# Designing a minibinder for a Virgibacillus methyltransferase

The target was a class I SAM-dependent methyltransferase from Virgibacillus.

Target sequence: MEWVKDFYDKQYHYTKVDQPKPGIDTYHTELVMKLESLANQPLSSLLELGAGSGEVAMAAAQKGYDVTAIELVPALVEKMNETAKMYSYKGTFTSICGDFYNVDFNEKFDLVYYIDGFGVGNDEDQRRLLKRINSWLTPNGCALIDIYTPWHWSKHAGQTMEFRSFSRKYDYDFSGARMLDTWWTASTEPITQSLRCYAPADLYMLLEGTGLKIADVVPGGSMNYETWEFKEHAPLDEAMSYMVKLVKG

Starting minibinder: SVFEALFNGPGGHEMLYMMRRGQASAEQIRAFLNLLTLEQLEEFLEQVEKHGGFPPLVARLIREVIAELR

Predicted structure:
Amino acid sequence: MEWVKDFYDKQYHYTKVDQPKPGIDTYHTELVMKLESLANQPLSSLLELGAGSGEVAMAAAQKGYDVTAIELVPALVEKMNETAKMYSYKGTFTSICGDFYNVDFNEKFDLVYYIDGFGVGNDEDQRRLLKRINSWLTPNGCALIDIYTPWHWSKHAGQTMEFRSFSRKYDYDFSGARMLDTWWTASTEPITQSLRCYAPADLYMLLEGTGLKIADVVPGGSMNYETWEFKEHAPLDEAMSYMVKLVKG
Amino acid sequence: SVFEALFNGPGGHEMLYMMRRGQASAEQIRAFLNLLTLEQLEEFLEQVEKHGGFPPLVARLIREVIAELR
């Protein structure tokens, strides 16, 4: 997925949001605790898909897990490896620069997790990834995947924003059920990412033939921007996203 | 709102949670605020002060960035 690498590289340069401070913080350690809670079973070996700069995987390795982190973008893997040198790990931390559609593993994992990026490909691509995930799980293993809700993103279609140094537009491909996120500057051509949004019913159909089934659907938070009220655990119909737990079967 | 759209993408969602929970560093908050125009910063400050729910550091840093732009 060559366009994915190009998009995230340009987005990084436009915003510089993750500069200047690489490293593990409370967000990462709390996300590890969330993964533990949602998996709700003994874990030893973990696989993170689309690990980015790798801090979640590093935090898990500090806690004693044996963690493999795979990331497509070479520049992010270089950053990950430099950051990883800052820490000691009670478990193990291994990075892989690669495409999880092409990589093979000699081991199985108790947990495969994918925090951001599910839906980058089309439904055939996603089904193929889910089949591969099934092949990587131990017999009692599970997958935890963040998924964007169709209803949240369709409500926000058409919003354009101008910031100091860049512009951004959200849109929605209604026939494809895909969130569109476009970035540009005065001097650059627009770049767009697209993520497939799945209602749980859509995901149920997608899973056919993959060897995985839904064990749980855990809605994320929401914020009401009229009242500025925050819900850490929102009802599904209000949530921007949910984490799905998948198990063999 | 511009803030709803800003926070609703990758990275934005994470930043919103970090700021609300007191988990964002001053450096991370400033990097985010530096994306915003003066008008956007003034609107954000108004909402933060009106509704609350953010740590005091957030309002302080918004005021500092506003002062730098004026």

All structures and outcomes here were predicted by computer, not measured.

## Helix 1 and the polar contacts

Round 1 combined E4Y, Y17W and N34E. The binder's Glu4 had touched target His156 and Tyr225, its Tyr17 target Phe230, and its Asn34 backbone target Arg164. The predicted interaction was unaffected, so the starting design remained the reference, the best so far and the basis for subsequent replacements. All those contacts survived, perhaps explaining the tie, and Tyr4 also reached target Gln159.

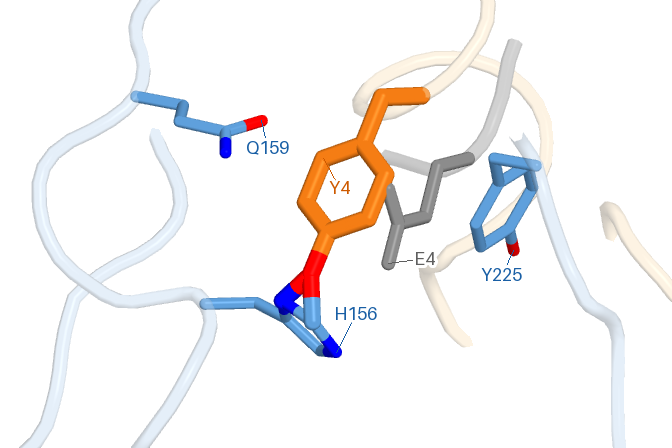
E4Y, with the old side chain gray, the new one orange, and target His156, Gln159 and Tyr225 blue. In every panel, a dashed line is a polar contact in that particular model; a bond that most other predictions lack is treated as absent in the text.

Round 2, A5T, replaced an alanine lying against target Gln159 and Met161. This binder was predicted to stick about as well as the reference. Threonine hydrogen-bonded to Gln159 but left Met161, plausibly an even trade.

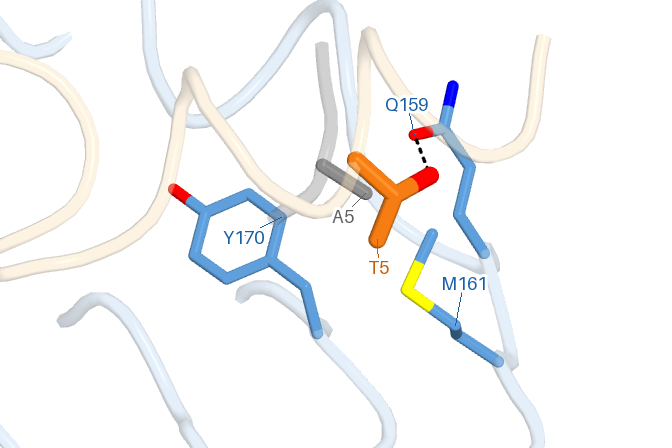
A5T beside target Gln159, Met161 and Tyr170.

Round 3 paired N8I with Q23E. Asparagine had touched target His152 and Met240, while glutamine had met target Thr26 and hydrogen-bonded to Glu30. In a word, the forecast was neutral. Isoleucine settled against target His156 and Tyr170, possibly offsetting repulsion between the new glutamate and Glu30.

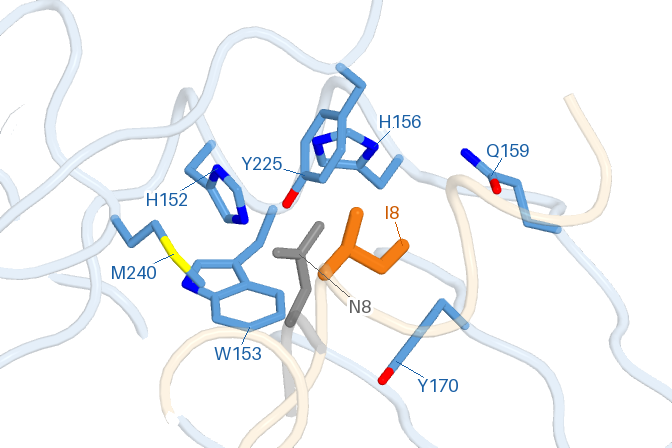
N8I among target His152, His156, Tyr170 and Met240.

Round 4 brought S1N, H13M and N34Y. Serine had grazed target Gln159, histidine had touched target Met240, and asparagine's backbone had bonded to target Arg164. The modelled interaction held steady. Binder Asn1 reached target Tyr225, Met13 added target Ser222 and Phe230, and Tyr34 added target Val17, so extra contacts alone seemed insufficient.

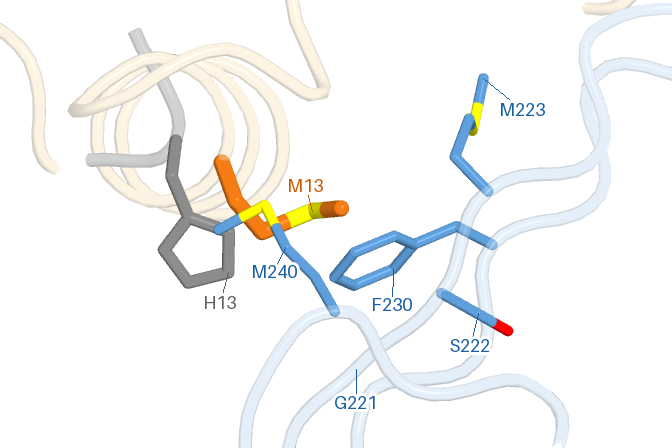
H13M near target Ser222, Phe230 and Met240.

Round 5 tried A5P, beside target Gln159 and Met161, with Q40M, where glutamine had hydrogen-bonded to the backbone of target Glu162. The variant was expected to bind much like the reference. Proline kept alanine's partners and methionine met target Phe163, but binder Glu4 lost target His156, perhaps cancelling any gain.

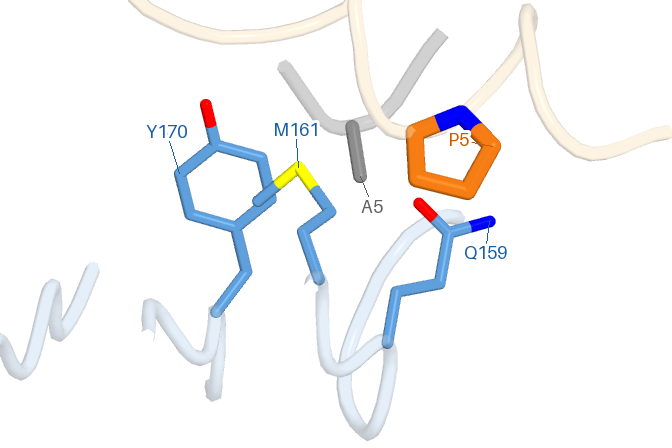
A5P beside target Gln159, Met161 and Tyr170.

Round 6, L6K, replaced a leucine resting on target Phe163. The one-word prediction was worse. The binder could not be placed reliably, so its contacts were unknown, but a charged lysine probably suited that hydrophobic surface poorly.

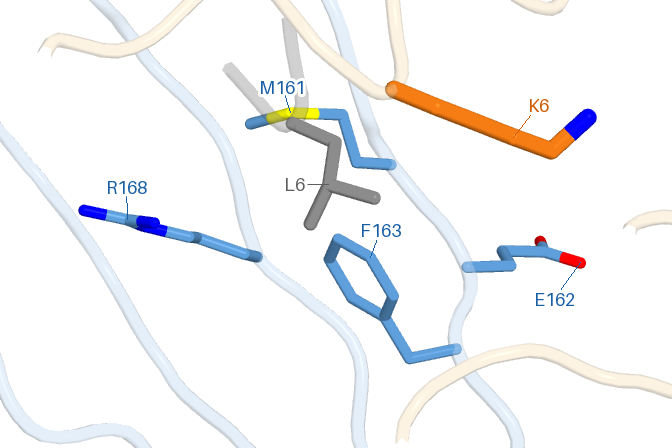
L6K with target Met161, Phe163 and Arg168.

## The loops and neighboring helices

Round 7 combined G9N, R21L and Q40D. Glycine's backbone had bonded to target Tyr170, arginine had formed a salt bridge with target Glu232, and glutamine had bonded to target Glu162. The computed interaction was essentially unchanged. Binder Asn9 met target Trp153 and hydrogen-bonded to Tyr170, perhaps compensating for the bonds lost at the other two positions.

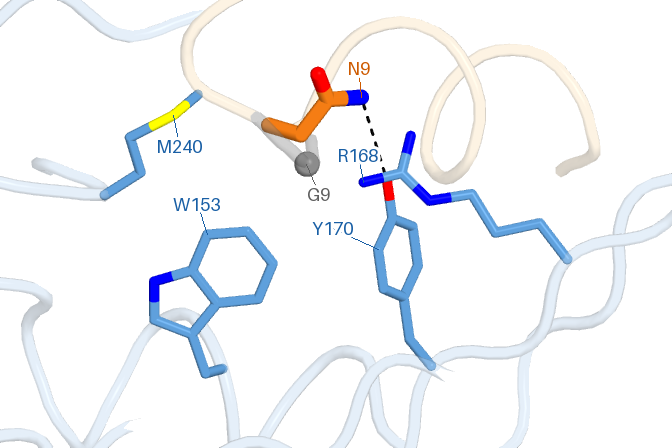
G9N near target Trp153, Arg168 and Tyr170.

Round 8 made S1M, R21Y and Q47S. Serine had skimmed target Gln159, arginine had paired with target Glu232, and glutamine had leaned on and hydrogen-bonded to target Trp228. This binder was predicted to stick less well than the reference, and no dependable placement emerged. Positions 1 and 21 had tolerated other replacements, making the shorter Ser47 a suspect, though an unproven one.

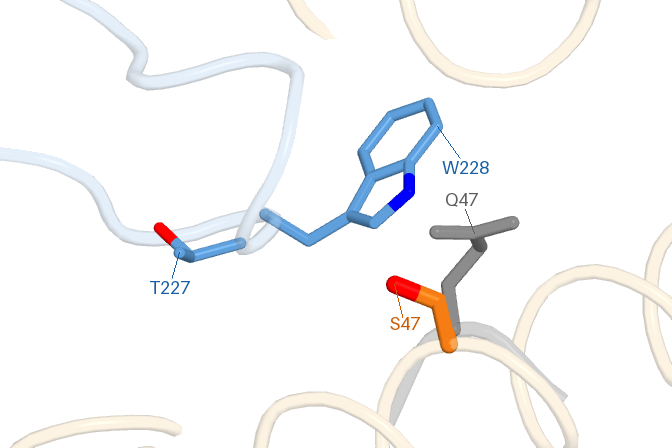
Q47S beside target Thr227 and Trp228.

Round 9 introduced L35G, L36R and F44I. Both leucines had made backbone hydrogen bonds to target Arg164, and the three side chains had touched target Phe166, Phe163 and Trp228, respectively. In brief, the prediction was far worse. The binding position became uncertain. Lost hydrophobic surface and a more flexible backbone were plausible causes, but their effects could not be separated.

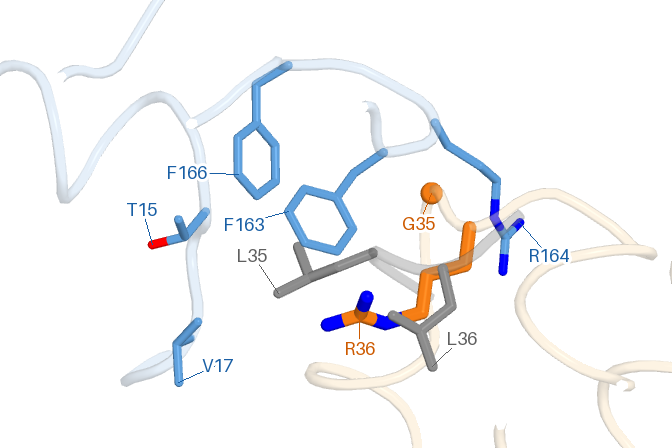
L35G and L36R, overlaid on the earlier design's pose, with target Phe163, Arg164 and Phe166.

## Helix 2 and the target's aromatic strand

Round 10, R20L, replaced an arginine that only brushed target Trp228 and Phe230. The predicted interaction neither benefited nor suffered. Leucine made similarly faint contact with target Met223 and Phe230, suggesting that neither side chain contributed much.

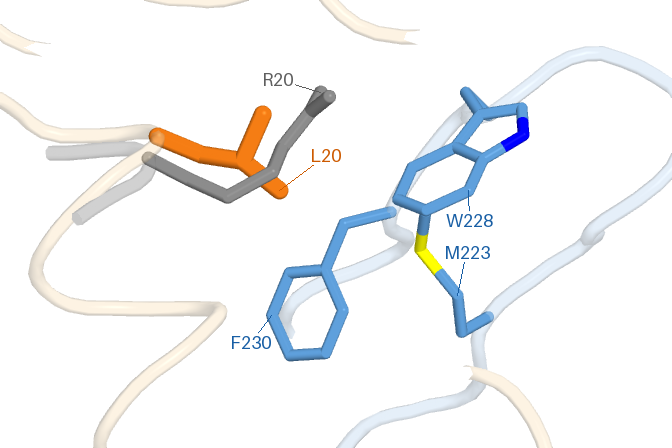
R20L near target Met223, Trp228 and Phe230.

Round 11 paired H13Q with L16F, where histidine had touched target Met240 and leucine target Met223. The binder bearing both was predicted to stick better, and it became the reference. Each new residue kept the old contact, while Gln13 added target Phe230 and Phe16 added target Trp228 and Phe230. Binder Phe7 also reached Met223 and Trp228. A fuller aromatic cluster may have helped, although neither replacement was tested alone.

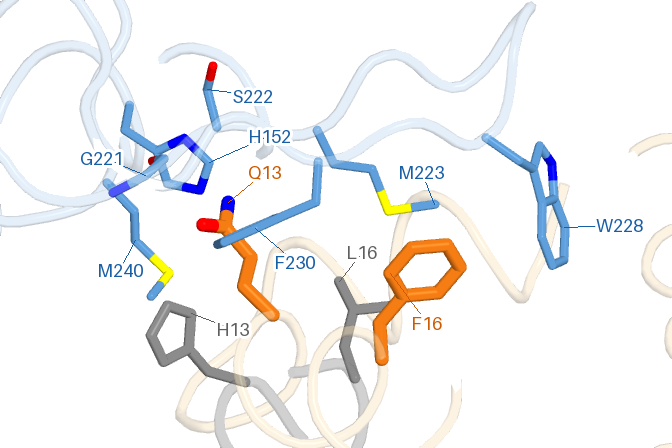
H13Q and L16F with target Met223, Trp228, Phe230 and Met240.

## Along helices 3 and 4

Round 12 combined E4R, Q23A and E27S. Binder Glu4 had touched target Tyr225, Gln23 target Thr26 and Glu30, and Glu27 target Pro20. Summed up in a word, the prediction was neutral. Alanine gave up the hydrogen bond to Glu30, but binder Arg21 formed a salt bridge there and Ser27 bonded to the backbone of target Lys21, possibly making up the difference.

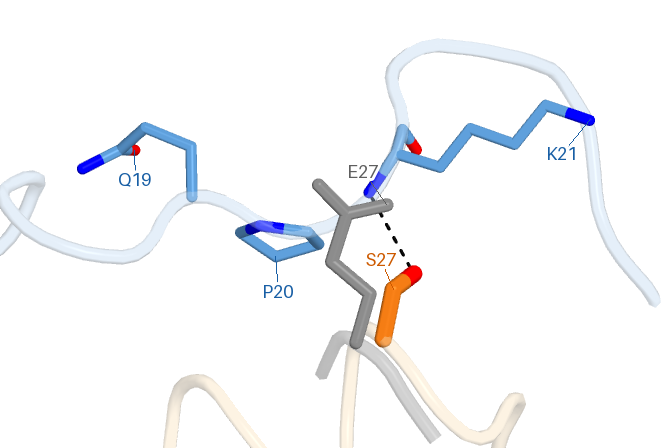
E27S beside target Gln19, Pro20 and Lys21.

Round 13 tried Q40V and F54I, replacing the glutamine bonded to target Glu162 and a phenylalanine against target Trp228. The modelled interaction was about the same. Valine found no lasting partner, while isoleucine stayed on Trp228. As in round 7, the Glu162 hydrogen bond appeared dispensable.

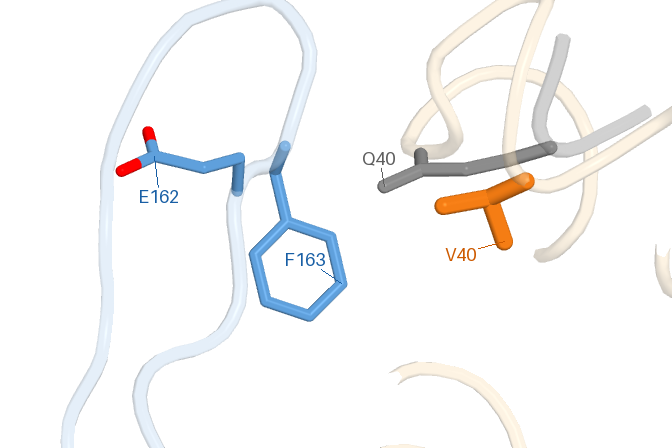
Q40V with target Glu162 and Phe163.

Round 14 changed that same glutamine alone, with Q40M. This binder was expected to hold the target better than the reference, and took its place. Methionine traded the Glu162 bond for contact with target Phe163. Its long, nonpolar chain probably reached a surface that valine and aspartate could not. The tie in round 5, with A5P present and round 11's replacements absent, suggested that the benefit depended on context.

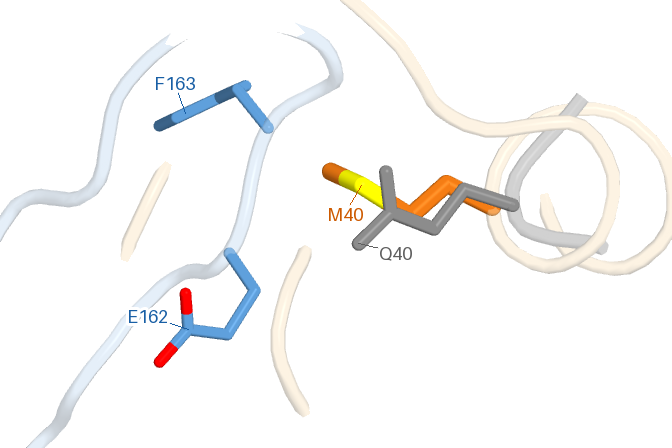
Q40M with target Glu162 and Phe163.

Round 15, L33K, replaced a leucine whose backbone bonded to target Arg164. The computed verdict was much worse. That bond survived, but binder Leu6 lost target Phe163 and Phe7 lost target Trp228. The local contacts did not explain the drop; leucine may have supported the binder's own fold.

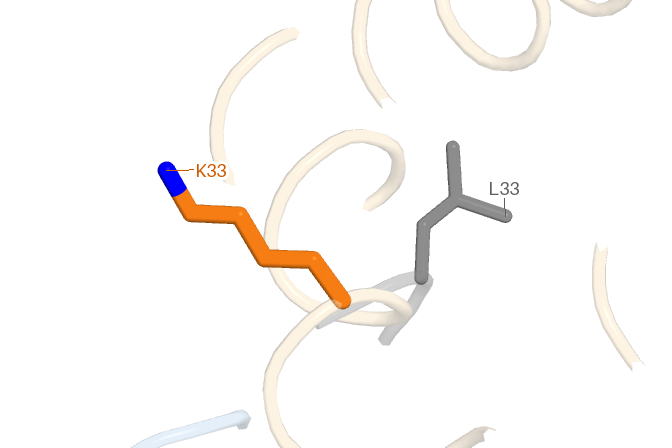
L33K, with the old binder overlaid on the new pose and no target residue close enough to draw.

Round 16 brought A31I, L36A and L41K. Binder Ala31 had touched target Pro20, Leu36 had met target Phe163 and Arg164, and Leu41 had grazed Arg164. The predicted interaction suffered badly. Isoleucine added target Gln19, but Ala36 lost Phe163 and the Arg164 bond, and lysine had no stable partner. Removing Leu36 was a plausible cause, shared with round 9, though never isolated.

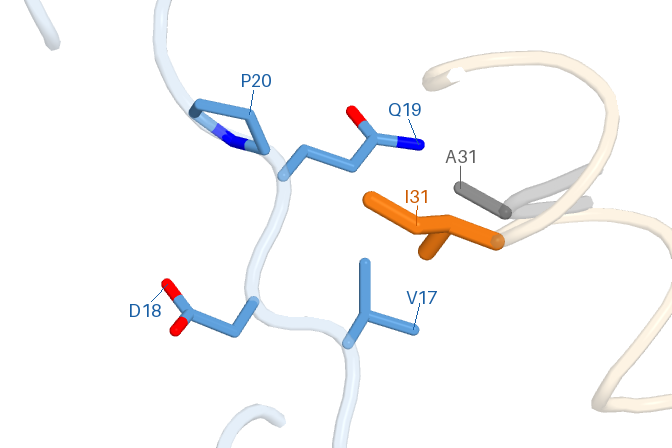
A31I near target Gln19 and Pro20.

## Where helix 1 meets helix 2

Round 17 combined A5P, L6V and G11E. Alanine had touched target Gln159, Met161 and Tyr170, leucine had touched target Phe163, and glycine had lacked a consistent partner. This binder was predicted to stick far better, and became the reference. Proline retained Gln159 and Met161, valine lay against Met161 and Phe163, and glutamate formed a salt bridge with target Arg168. The charge pair may have helped while valine, unlike lysine, kept position 6 nonpolar, but the credit belonged to the trio.

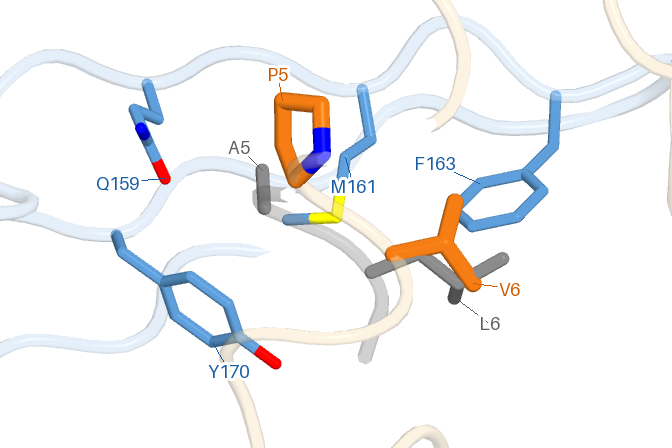
A5P and L6V with target Gln159, Met161, Phe163 and Tyr170.

## The whole interface

The best design came from round 17 and carried A5P, L6V, G11E, H13Q, L16F and Q40M. Its interface was confidently modelled, and its predicted binding was far better than the start's.

Final sequence: SVFEPVFNGPEGQEMFYMMRRGQASAEQIRAFLNLLTLEMLEEFLEQVEKHGGFPPLVARLIREVIAELR

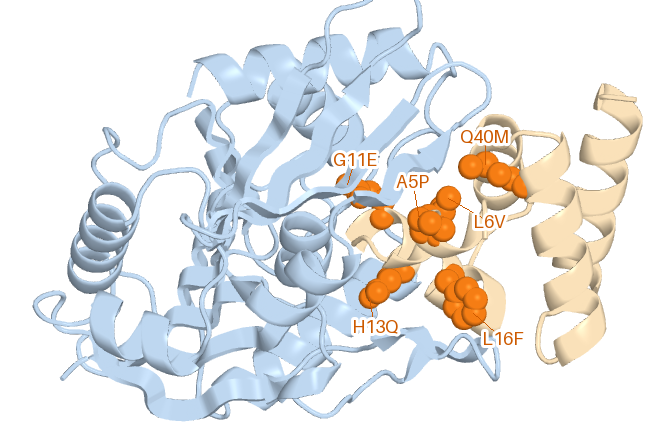
The final complex, with the target pale blue, the binder pale orange, and side chains differing from the start as orange spheres.

The predictions favored covering two hydrophobic patches. Around target Met223, Trp228 and Phe230, that meant aromatic binder residues at 3, 7, 16 and 44, flanked by glutamines at 13 and 47. Around target Met161 to Phe163, it meant a compact residue at 5, aliphatic ones at 6 and 36, and methionine at 40, which ended up against target Glu162. The favored polar contacts included binder Glu11 opposite target Arg168, binder Asn8 hydrogen-bonding around target His156, and the backbone of binder residues 33 to 36 holding target Arg164.

Binder positions 4, 23 and 34 tolerated varied side chains. The predictions argued against lysine at 6 or 33 and, less specifically, against combinations that shortened Gln47 or swapped the leucines at 35, 36 and 41 for tiny or charged residues.